Notebook on an antibody Fv against a large polyvalent protein associated domain

The target is the large polyvalent protein associated domain-containing protein, or possibly one domain of it: MDIHIKIVPHKEQRYNTVGDYWIEDGVIQIRVSEMGNEDYEFLTLDHEIHEIYLCLKRGIKFEDIDKFDMDFEKDRELGLYSFNDEPGDYKEAPYHREHQFASMIEEIVSSEYFR

The starting binder, an antibody Fv with its heavy-chain and light-chain variable domains, is: VH: QVQLVQSGAEVKKPGSSVKVSCKASGYLFIKSSLHWVRQAPGQGLEWIGYILPFLDETEYNQKFKDKATITADESTNTAYMELSSLRSEDTAVYYCARPETRTSYWGQGTLVTVSS VL: DIQMTQSPSTLSASVGDRVTITCSASSSLVVVHWYQQKPGKAPKLLIYTTNKLQSGVPARFSGSGSGTEFTLTISSLQPDDFATYYCHQFGDYPTTFGQGTKVEVK

Structure prediction before any mutation:
């Protein structure tokens, strides 16, 4: 299993998200947005890694995640969602369970990072 | 739990400036937008603008573009709004807020009174 | 800018009354949101996405509408419902509120 992680300018993300992942030629690609703060960047990475593995374990296709997230972003542009809403927080998201767990891990780790 | 705690009431003379603070806790401050809204006495709500700290991105209602300056300090998880060249019509309660669609978090409000 | 105009500005009502508040937008909107505000308090989200109740909001509240016309209805007014109500849109910047509707004791 090969995983490529890059911290990139936010403008280089595929869509408006601080953490993104997909599979390309058998390699898991992870992109975390530059935030000017390594602690926040690593927290985002911690979230993505746990979410990715739990999605793989349950057999959730990353294409289904992308489809849901892109539709969510279109709805945000129409005014149905505010900027601070995350697609994975909604029960309709195919990865909702995995997102909730990853968010709990992120919160636990944040207490140590920001001591 | 998300909390937004604002600085206390201010009494200012016309022509001066004021800086209202909003200290955030219970969420990852730098990756969320934080908004400012004002309410003049007996009046409705007006959106002033927002800041998204990790991009150093601000957006302003055109009405307030030359009046308000929104900033953030990531080290203290605190947003600020500075109002310049104060006039009596700037007297209002100023709120910070972190909106989500299914819920919205608001600070307690800061009364700014401008009088001679 | 999208102007949000509420009607009426003030409404006198008694407990048990059916209360209807309208919000007209200067341009077509997909959804609006409704806030309740009591004196000395920050606004509280009541209805999101036109017709969905925030957690803990009683079923006597409902919302409807589309395009440029939206409605908040209280089917049987209770003492806790005397407050000011605002419609809100964030589908276009600047985000805008209606001027408010005060529901007060008759």

Every structure and every binding effect described here was computed, not measured at the bench; residues are numbered sequentially along each chain.

The first variant pairs heavy-chain R98K with light-chain D92G. R98K/D92G in the binder, when compared with the starting design, is predicted to produce tighter binding, so both mutations are carried forward in the working design. R98 sits in heavy-chain CDR-H3 and rests against the target's N84; K98 only grazes it. Light-chain position 92, in CDR-L3, has no lasting contact before or after. Elsewhere, heavy-chain Y50 gains the target's F83, while the binder loses two hydrogen bonds, from the P99 backbone to S82 and from the T101 side chain to the backbone of L80. Heavy-chain E100 also no longer crowds the target's like-charged D85. These mixed changes do not clearly explain the gain, and neither mutation can be credited alone.

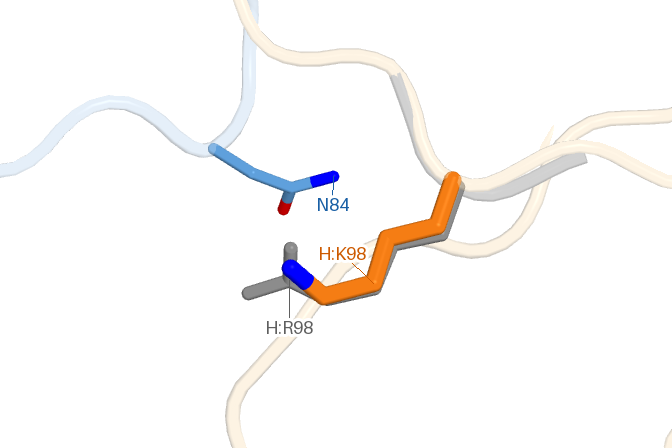
Heavy-chain R98K near the target's N84, with the old side chain in gray, the new one in orange and target residues in blue. These views use one predicted model apiece and draw its polar contacts as dashes; some don't hold up in repeat predictions, and the text doesn't count them.

The next variant joins heavy-chain L28Q and F54V. All told, the L28Q/F54V variant is predicted to bind the target more weakly, and the working design stays as it was. L28, in CDR-H1, lies against the target's L43 and E106; Q28 keeps E106, adding a hydrogen bond to it, but loses L43. F54, in CDR-H2, covers V18 and M35, and the smaller V54 reaches only M35. A plausible reading is that lost greasy contact costs more than the new polar one returns, though the pair does not show which position matters more.

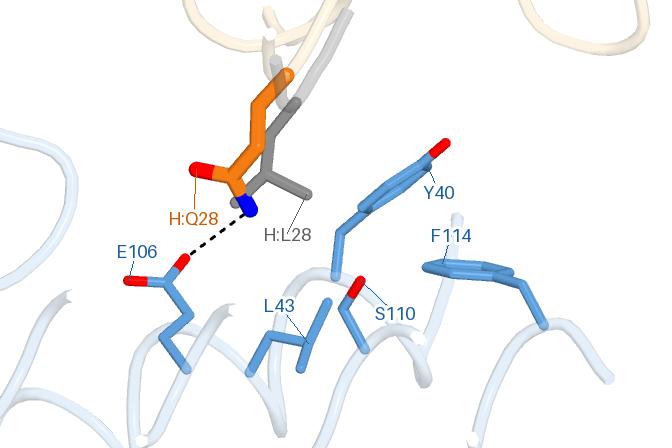
Heavy-chain L28Q, drawn with the target's Y40, L43, E106, S110 and F114.

Heavy-chain S32Y comes next, alone, in CDR-H1. One would expect the S32Y variant, compared with the working design, to bind the target more tightly, and Y32 is kept. The small S32 hardly meets the target's N84. Y32 lies against N84 and forms a hydrogen bond to E86. Nearby, heavy-chain I30 gains M35, while Y50 gives up F83. The likely benefit is a side chain large enough to fill the space and polar enough at its tip to suit an acidic neighbor.

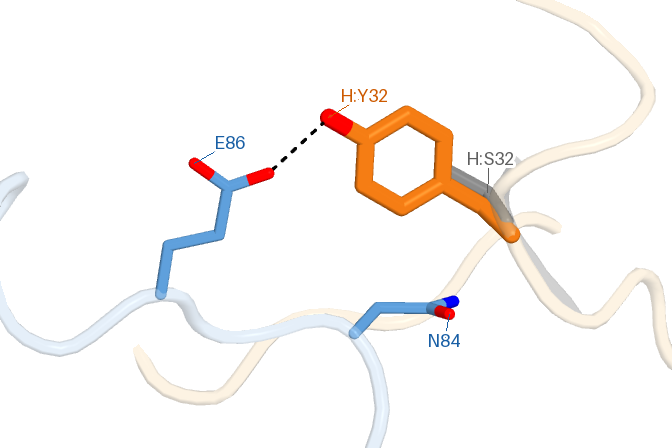
Heavy-chain S32Y beside the target's N84 and E86.

Heavy-chain F29Y and L52F are then made together, in CDR-H1 and CDR-H2. If the binder is given F29Y/L52F, it will likely bind the target much worse, and neither mutation is kept. Position 29 has only a marginal contact with the target's Y40, whether F or Y. The clearer change is at 52, where L52 rests on F83 and F52 has no lasting contact at all. Heavy-chain Y50 takes up F83 instead, but I30 loses M35. The bulkier ring may simply not fit where leucine does, though F29Y could also contribute to the large predicted loss.

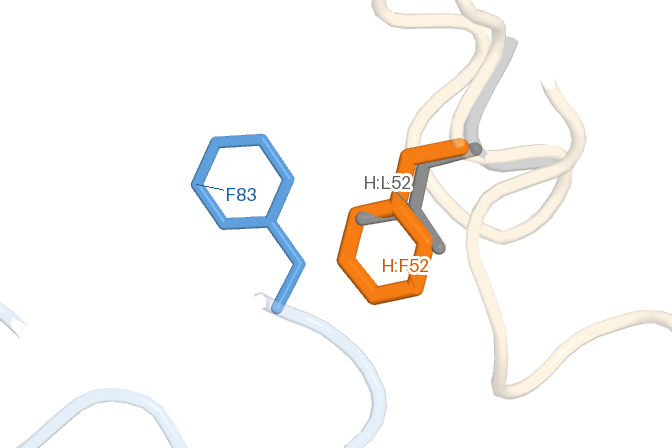
Heavy-chain L52F and the target's F83.

Two CDR-H1 mutations follow, heavy-chain L28F and S33L. L28F/S33L in the binder, when compared with the working design, is predicted to produce tighter binding, and both are carried forward. L28 touches the target's Y40 and E106; F28 touches those and also M35 and L43. S33 lies on F83 and bonds to N84 through both its backbone and its side chain. L33 keeps the F83 contact and the backbone bond but cannot make the side-chain one. Around them, heavy-chain N77 gains a hydrogen bond to Y40 and Y32 comes to rest on E86, while K31 moves onto V18 and loses its salt bridge with E106. The broader greasy surface of F28 probably helps, but the two mutations are not separated.

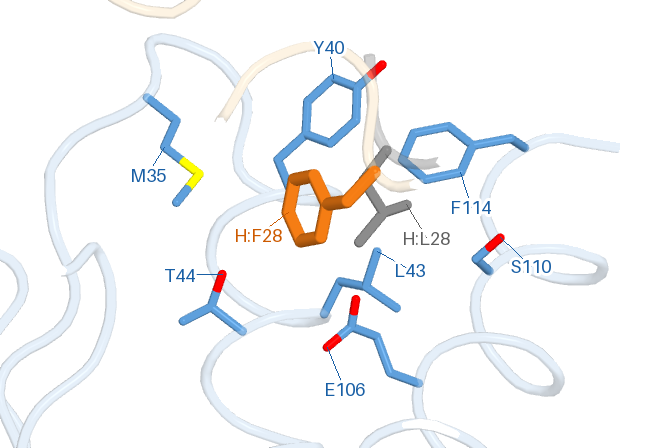
Heavy-chain L28F among the target's M35, Y40, L43, T44, E106, S110 and F114.

Heavy-chain R102F tests the far end of CDR-H3. All told, the R102F variant is predicted to bind the target more weakly, so R102 remains. The R102 side chain hydrogen-bonds to the backbone of the target's D89 and lies along Y90. F102 still lies against both residues, but without that bond, and E100 gains contact with N84. Since touch alone is preserved, the loss may come from removing a positive charge beside the acidic D89.

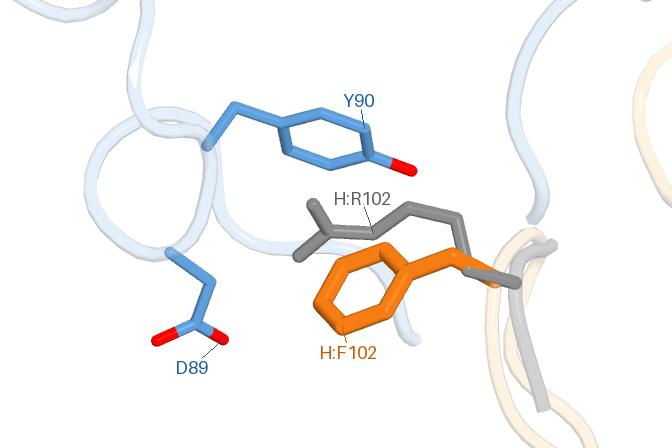
Heavy-chain R102F beside the target's D89 and Y90.

Heavy-chain L52P returns to CDR-H2, this time with a single mutation. One would expect the L52P variant, compared with the working design, to bind the target more weakly, and L52 stays. L52 rests on the target's F83; P52 has no lasting contact. Proline is smaller and more rigid than leucine, and it probably cannot supply the same greasy cover.

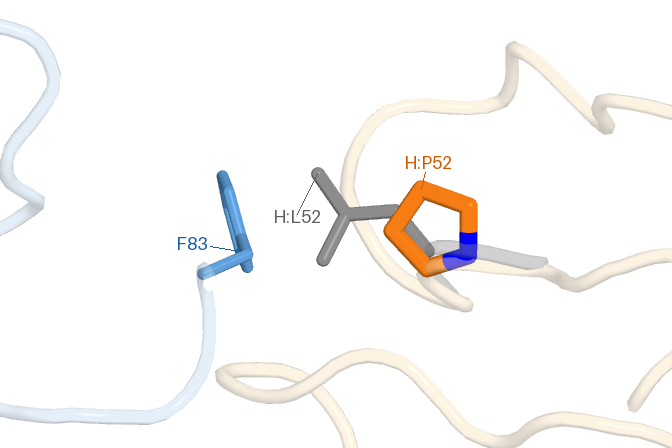
Heavy-chain L52P and the target's F83.

Heavy-chain P99L is a CDR-H3 mutation. If the binder is given P99L, it will likely bind the target no differently, and the working design keeps P99. The one contact here is a hydrogen bond from the binder's backbone to the target's N84, and it is present with either residue. Because the side chain takes no part in that bond, exchanging one greasy side chain for another plausibly matters little.

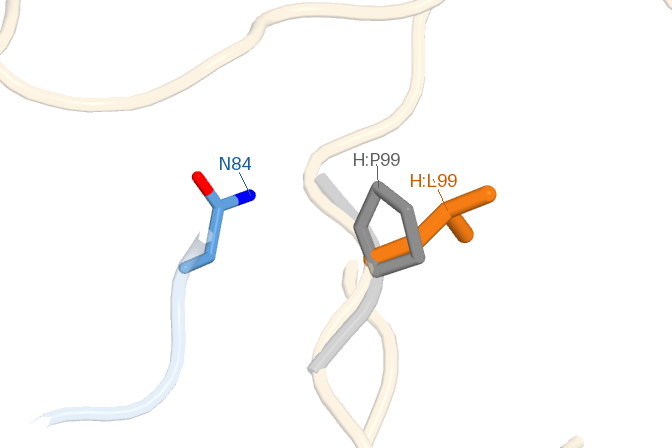
Heavy-chain P99L near the target's N84.

Heavy-chain Y32L replaces the tyrosine adopted earlier in CDR-H1. Y32L in the binder, when compared with the working design, is predicted to produce much looser binding, and Y32 stays. Y32 lies against the target's N84 and E86 and hydrogen-bonds to E86; L32 only brushes N84. The neighborhood shifts too: heavy-chain F28 loses M35, Y40 and L43, while Y27 picks up L43, E106 and S110. Leucine has bulk but no polar group to offer E86, which may be much of the problem.

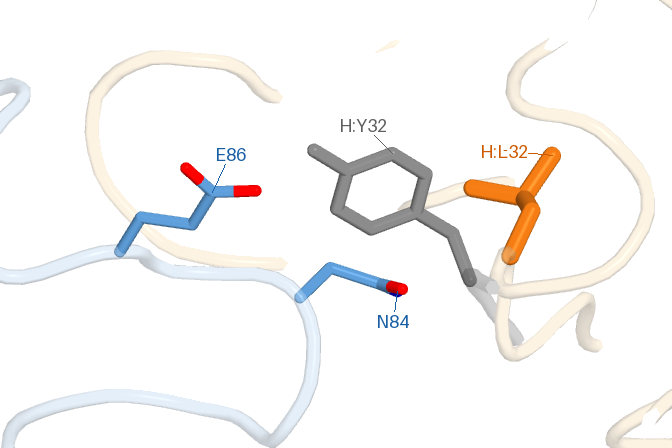
Heavy-chain Y32L beside the target's N84 and E86.

Heavy-chain F54E puts a charge into CDR-H2. All told, the F54E variant is predicted to bind the target far more weakly, and F54 is retained. F54 lies against the target's H10, V18 and M35. E54 keeps H10 and V18, and even hydrogen-bonds to H10, but loses M35. A negatively charged side chain is probably a poor exchange for an aromatic ring beside V18 and M35, and the new bond does not make up for it.

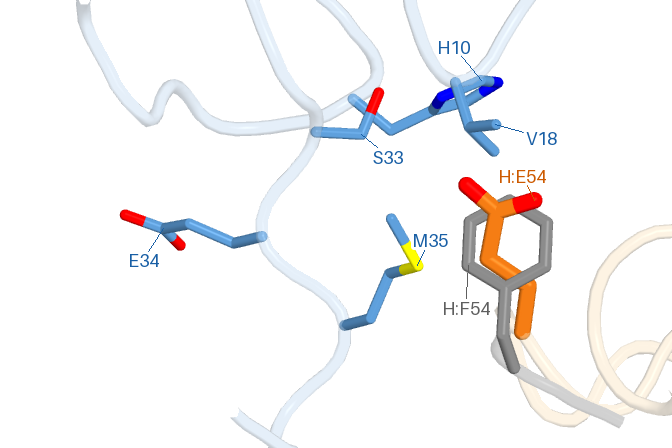
Heavy-chain F54E, with the target's H10, V18, S33, E34 and M35.

Heavy-chain F28P and L55I are combined next, in CDR-H1 and CDR-H2. One would expect the F28P/L55I variant, compared with the working design, to bind the target more weakly, and it is set aside. F28 spreads over the target's M35, Y40, L43 and E106, whereas P28 makes only slight contact with Y40 and E106. L55 rests on H10, and I55 loses that contact. Both positions give up greasy surface, a reasonable explanation for the loss, but their shares cannot be told apart.

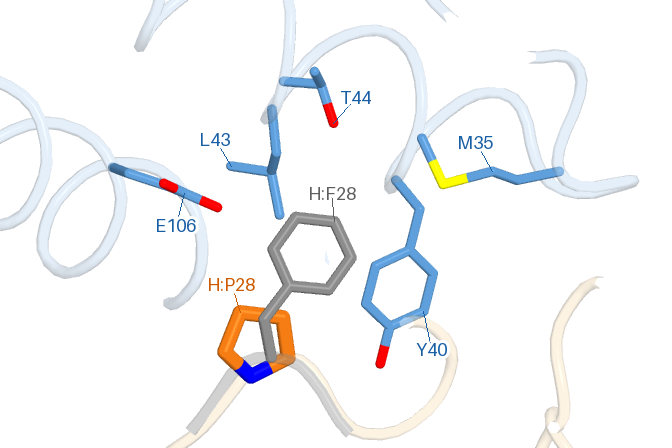
Heavy-chain F28P, with the target's M35, Y40, L43, T44 and E106.

Heavy-chain I30Y and R102K are tried together, in CDR-H1 and CDR-H3. If the binder is given I30Y/R102K, it will likely bind the target no differently, and the working design is unchanged. Y30 meets the same target residues as I30, M35 and Y40. K102 keeps Y90 but loses the hydrogen bond to the backbone of D89. Meanwhile heavy-chain F28 leaves M35, Y40 and L43 for S110 and F114, and K31 forms a salt bridge with E106. Unlike F102, K102 retains a positive charge, which may be why this swap is tolerated, although I30Y could be masking a small cost.

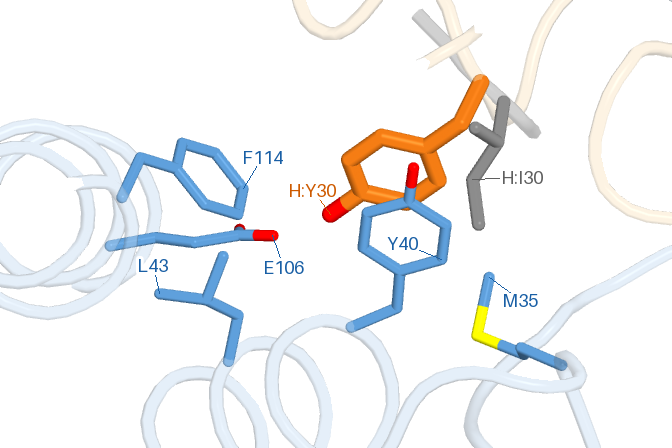
Heavy-chain I30Y, with the target's M35, Y40, L43, E106 and F114.

Heavy-chain E100Q, in CDR-H3, is paired with light-chain F90T, in CDR-L3. E100Q/F90T in the binder, when compared with the working design, is predicted to produce looser binding, and neither mutation is kept. E100 sits close to the target's D85, negative facing negative; Q100 removes that clash and lies against N84. Light-chain F90 covers Y81 and S82, and T90 touches neither. Losing the aromatic contact may outweigh the charge relief, but the pair leaves this unproven.

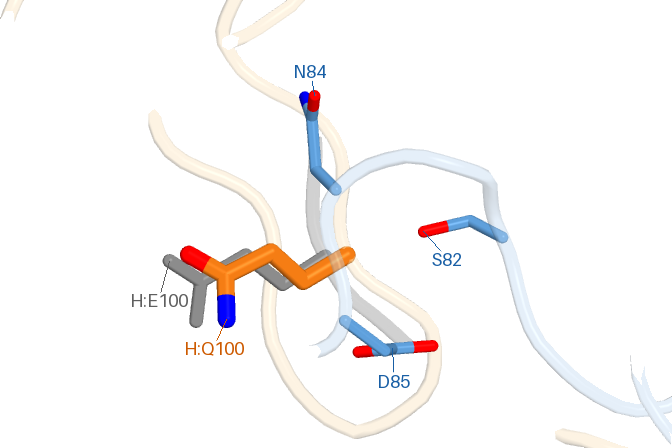
Heavy-chain E100Q, with the target's S82, N84 and D85.

Heavy-chain E100L is paired with light-chain V31P, in CDR-L1. All told, the E100L/V31P variant is predicted to bind the target far more weakly, and the working design stands. L100 has no lasting contact, while P31 still rests on the target's L80, as V31 does. The losses lie elsewhere: heavy-chain L55 leaves H10, the P99 backbone loses its bond to N84, and the T101 side chain loses its bond to the backbone of S82. L33 gains N84, T101 gains contact with D85, and R102 with D89. The altered pose fits a weaker interface, but the contacts do not say which mutation causes it.

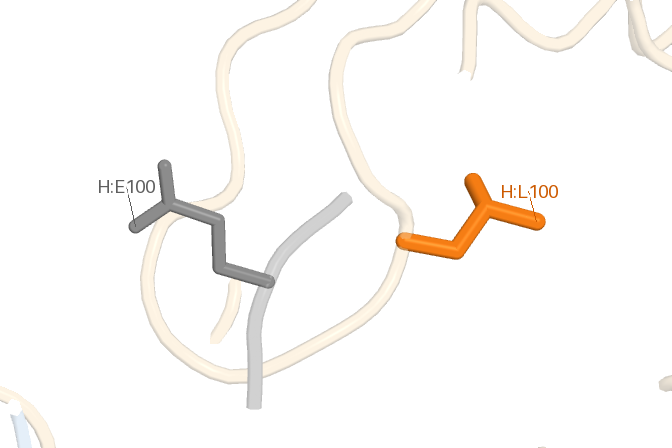
Heavy-chain E100L, with the old binder laid onto the new pose; no target residue is close enough to be drawn.

Light-chain V30E changes another CDR-L1 position. One would expect the V30E variant, compared with the working design, to bind the target just as tightly, and V30 is kept. V30 makes slight contact with the target's L78 and L80, and E30 lies more firmly against both. The extra contact brings no predicted gain, perhaps because a charged side chain has little to offer two leucines.

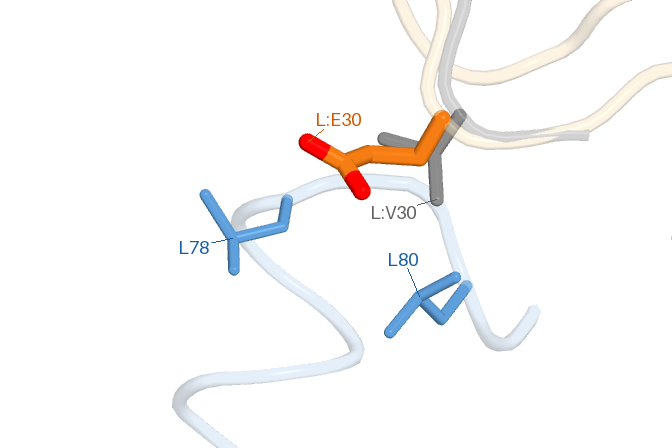
Light-chain V30E beside the target's L78 and L80.

The best design overall is therefore the one carrying heavy-chain L28F, S32Y, S33L and R98K with light-chain D92G, predicted to bind far more strongly than the start: VH: QVQLVQSGAEVKKPGSSVKVSCKASGYFFIKYLLHWVRQAPGQGLEWIGYILPFLDETEYNQKFKDKATITADESTNTAYMELSSLRSEDTAVYYCAKPETRTSYWGQGTLVTVSS VL: DIQMTQSPSTLSASVGDRVTITCSASSSLVVVHWYQQKPGKAPKLLIYTTNKLQSGVPARFSGSGSGTEFTLTISSLQPDDFATYYCHQFGGYPTTFGQGTKVEVK

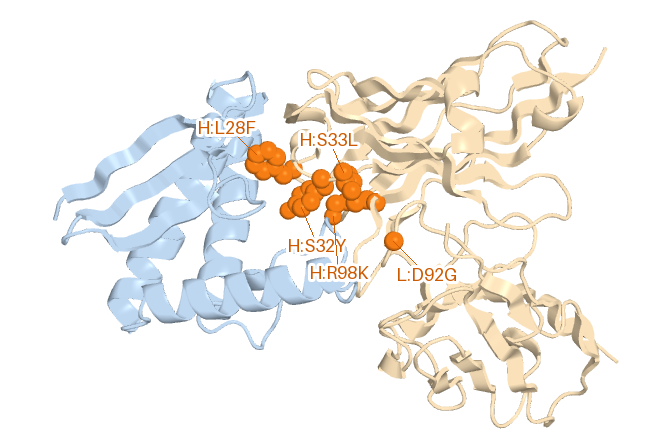
The whole final complex, target in pale blue and binder in pale orange, with the side chains that differ from the start as orange spheres.

What this target wants, as far as the predictions favor anything, is a heavy-chain surface that is greasy in most places and polar in a few. At position 54 they favor phenylalanine against H10, V18 and M35; glutamate alone is much worse, and valine fares poorly in a pair. At 52 they favor leucine on F83, since proline alone is worse and phenylalanine fails alongside another mutation. At 28 a broad aromatic looks best over M35, Y40, L43 and E106, though every test there was paired. Position 32 has the clearest case: tyrosine, with both bulk and a polar group for N84 and E86, is favored over serine and strongly over leucine.

At 102 the predictions favor a positive charge near D89 and Y90: phenylalanine is worse, while lysine is tolerated in a pair. Position 99 accepts proline or leucine, its backbone bond to N84 being kept, and light-chain position 30 accepts valine or glutamate. Position 30 of the heavy chain seems to accept isoleucine or tyrosine. Leucine at heavy-chain 33 and 55, and phenylalanine at light-chain 90, look worth keeping, but only paired mutations support them. Heavy-chain E100 remains a puzzle, as it sits near the like-charged D85, yet both variants replacing it are weaker and both carry a second mutation. The things to avoid are a charge at 54, proline at 52, and the loss of tyrosine at 32.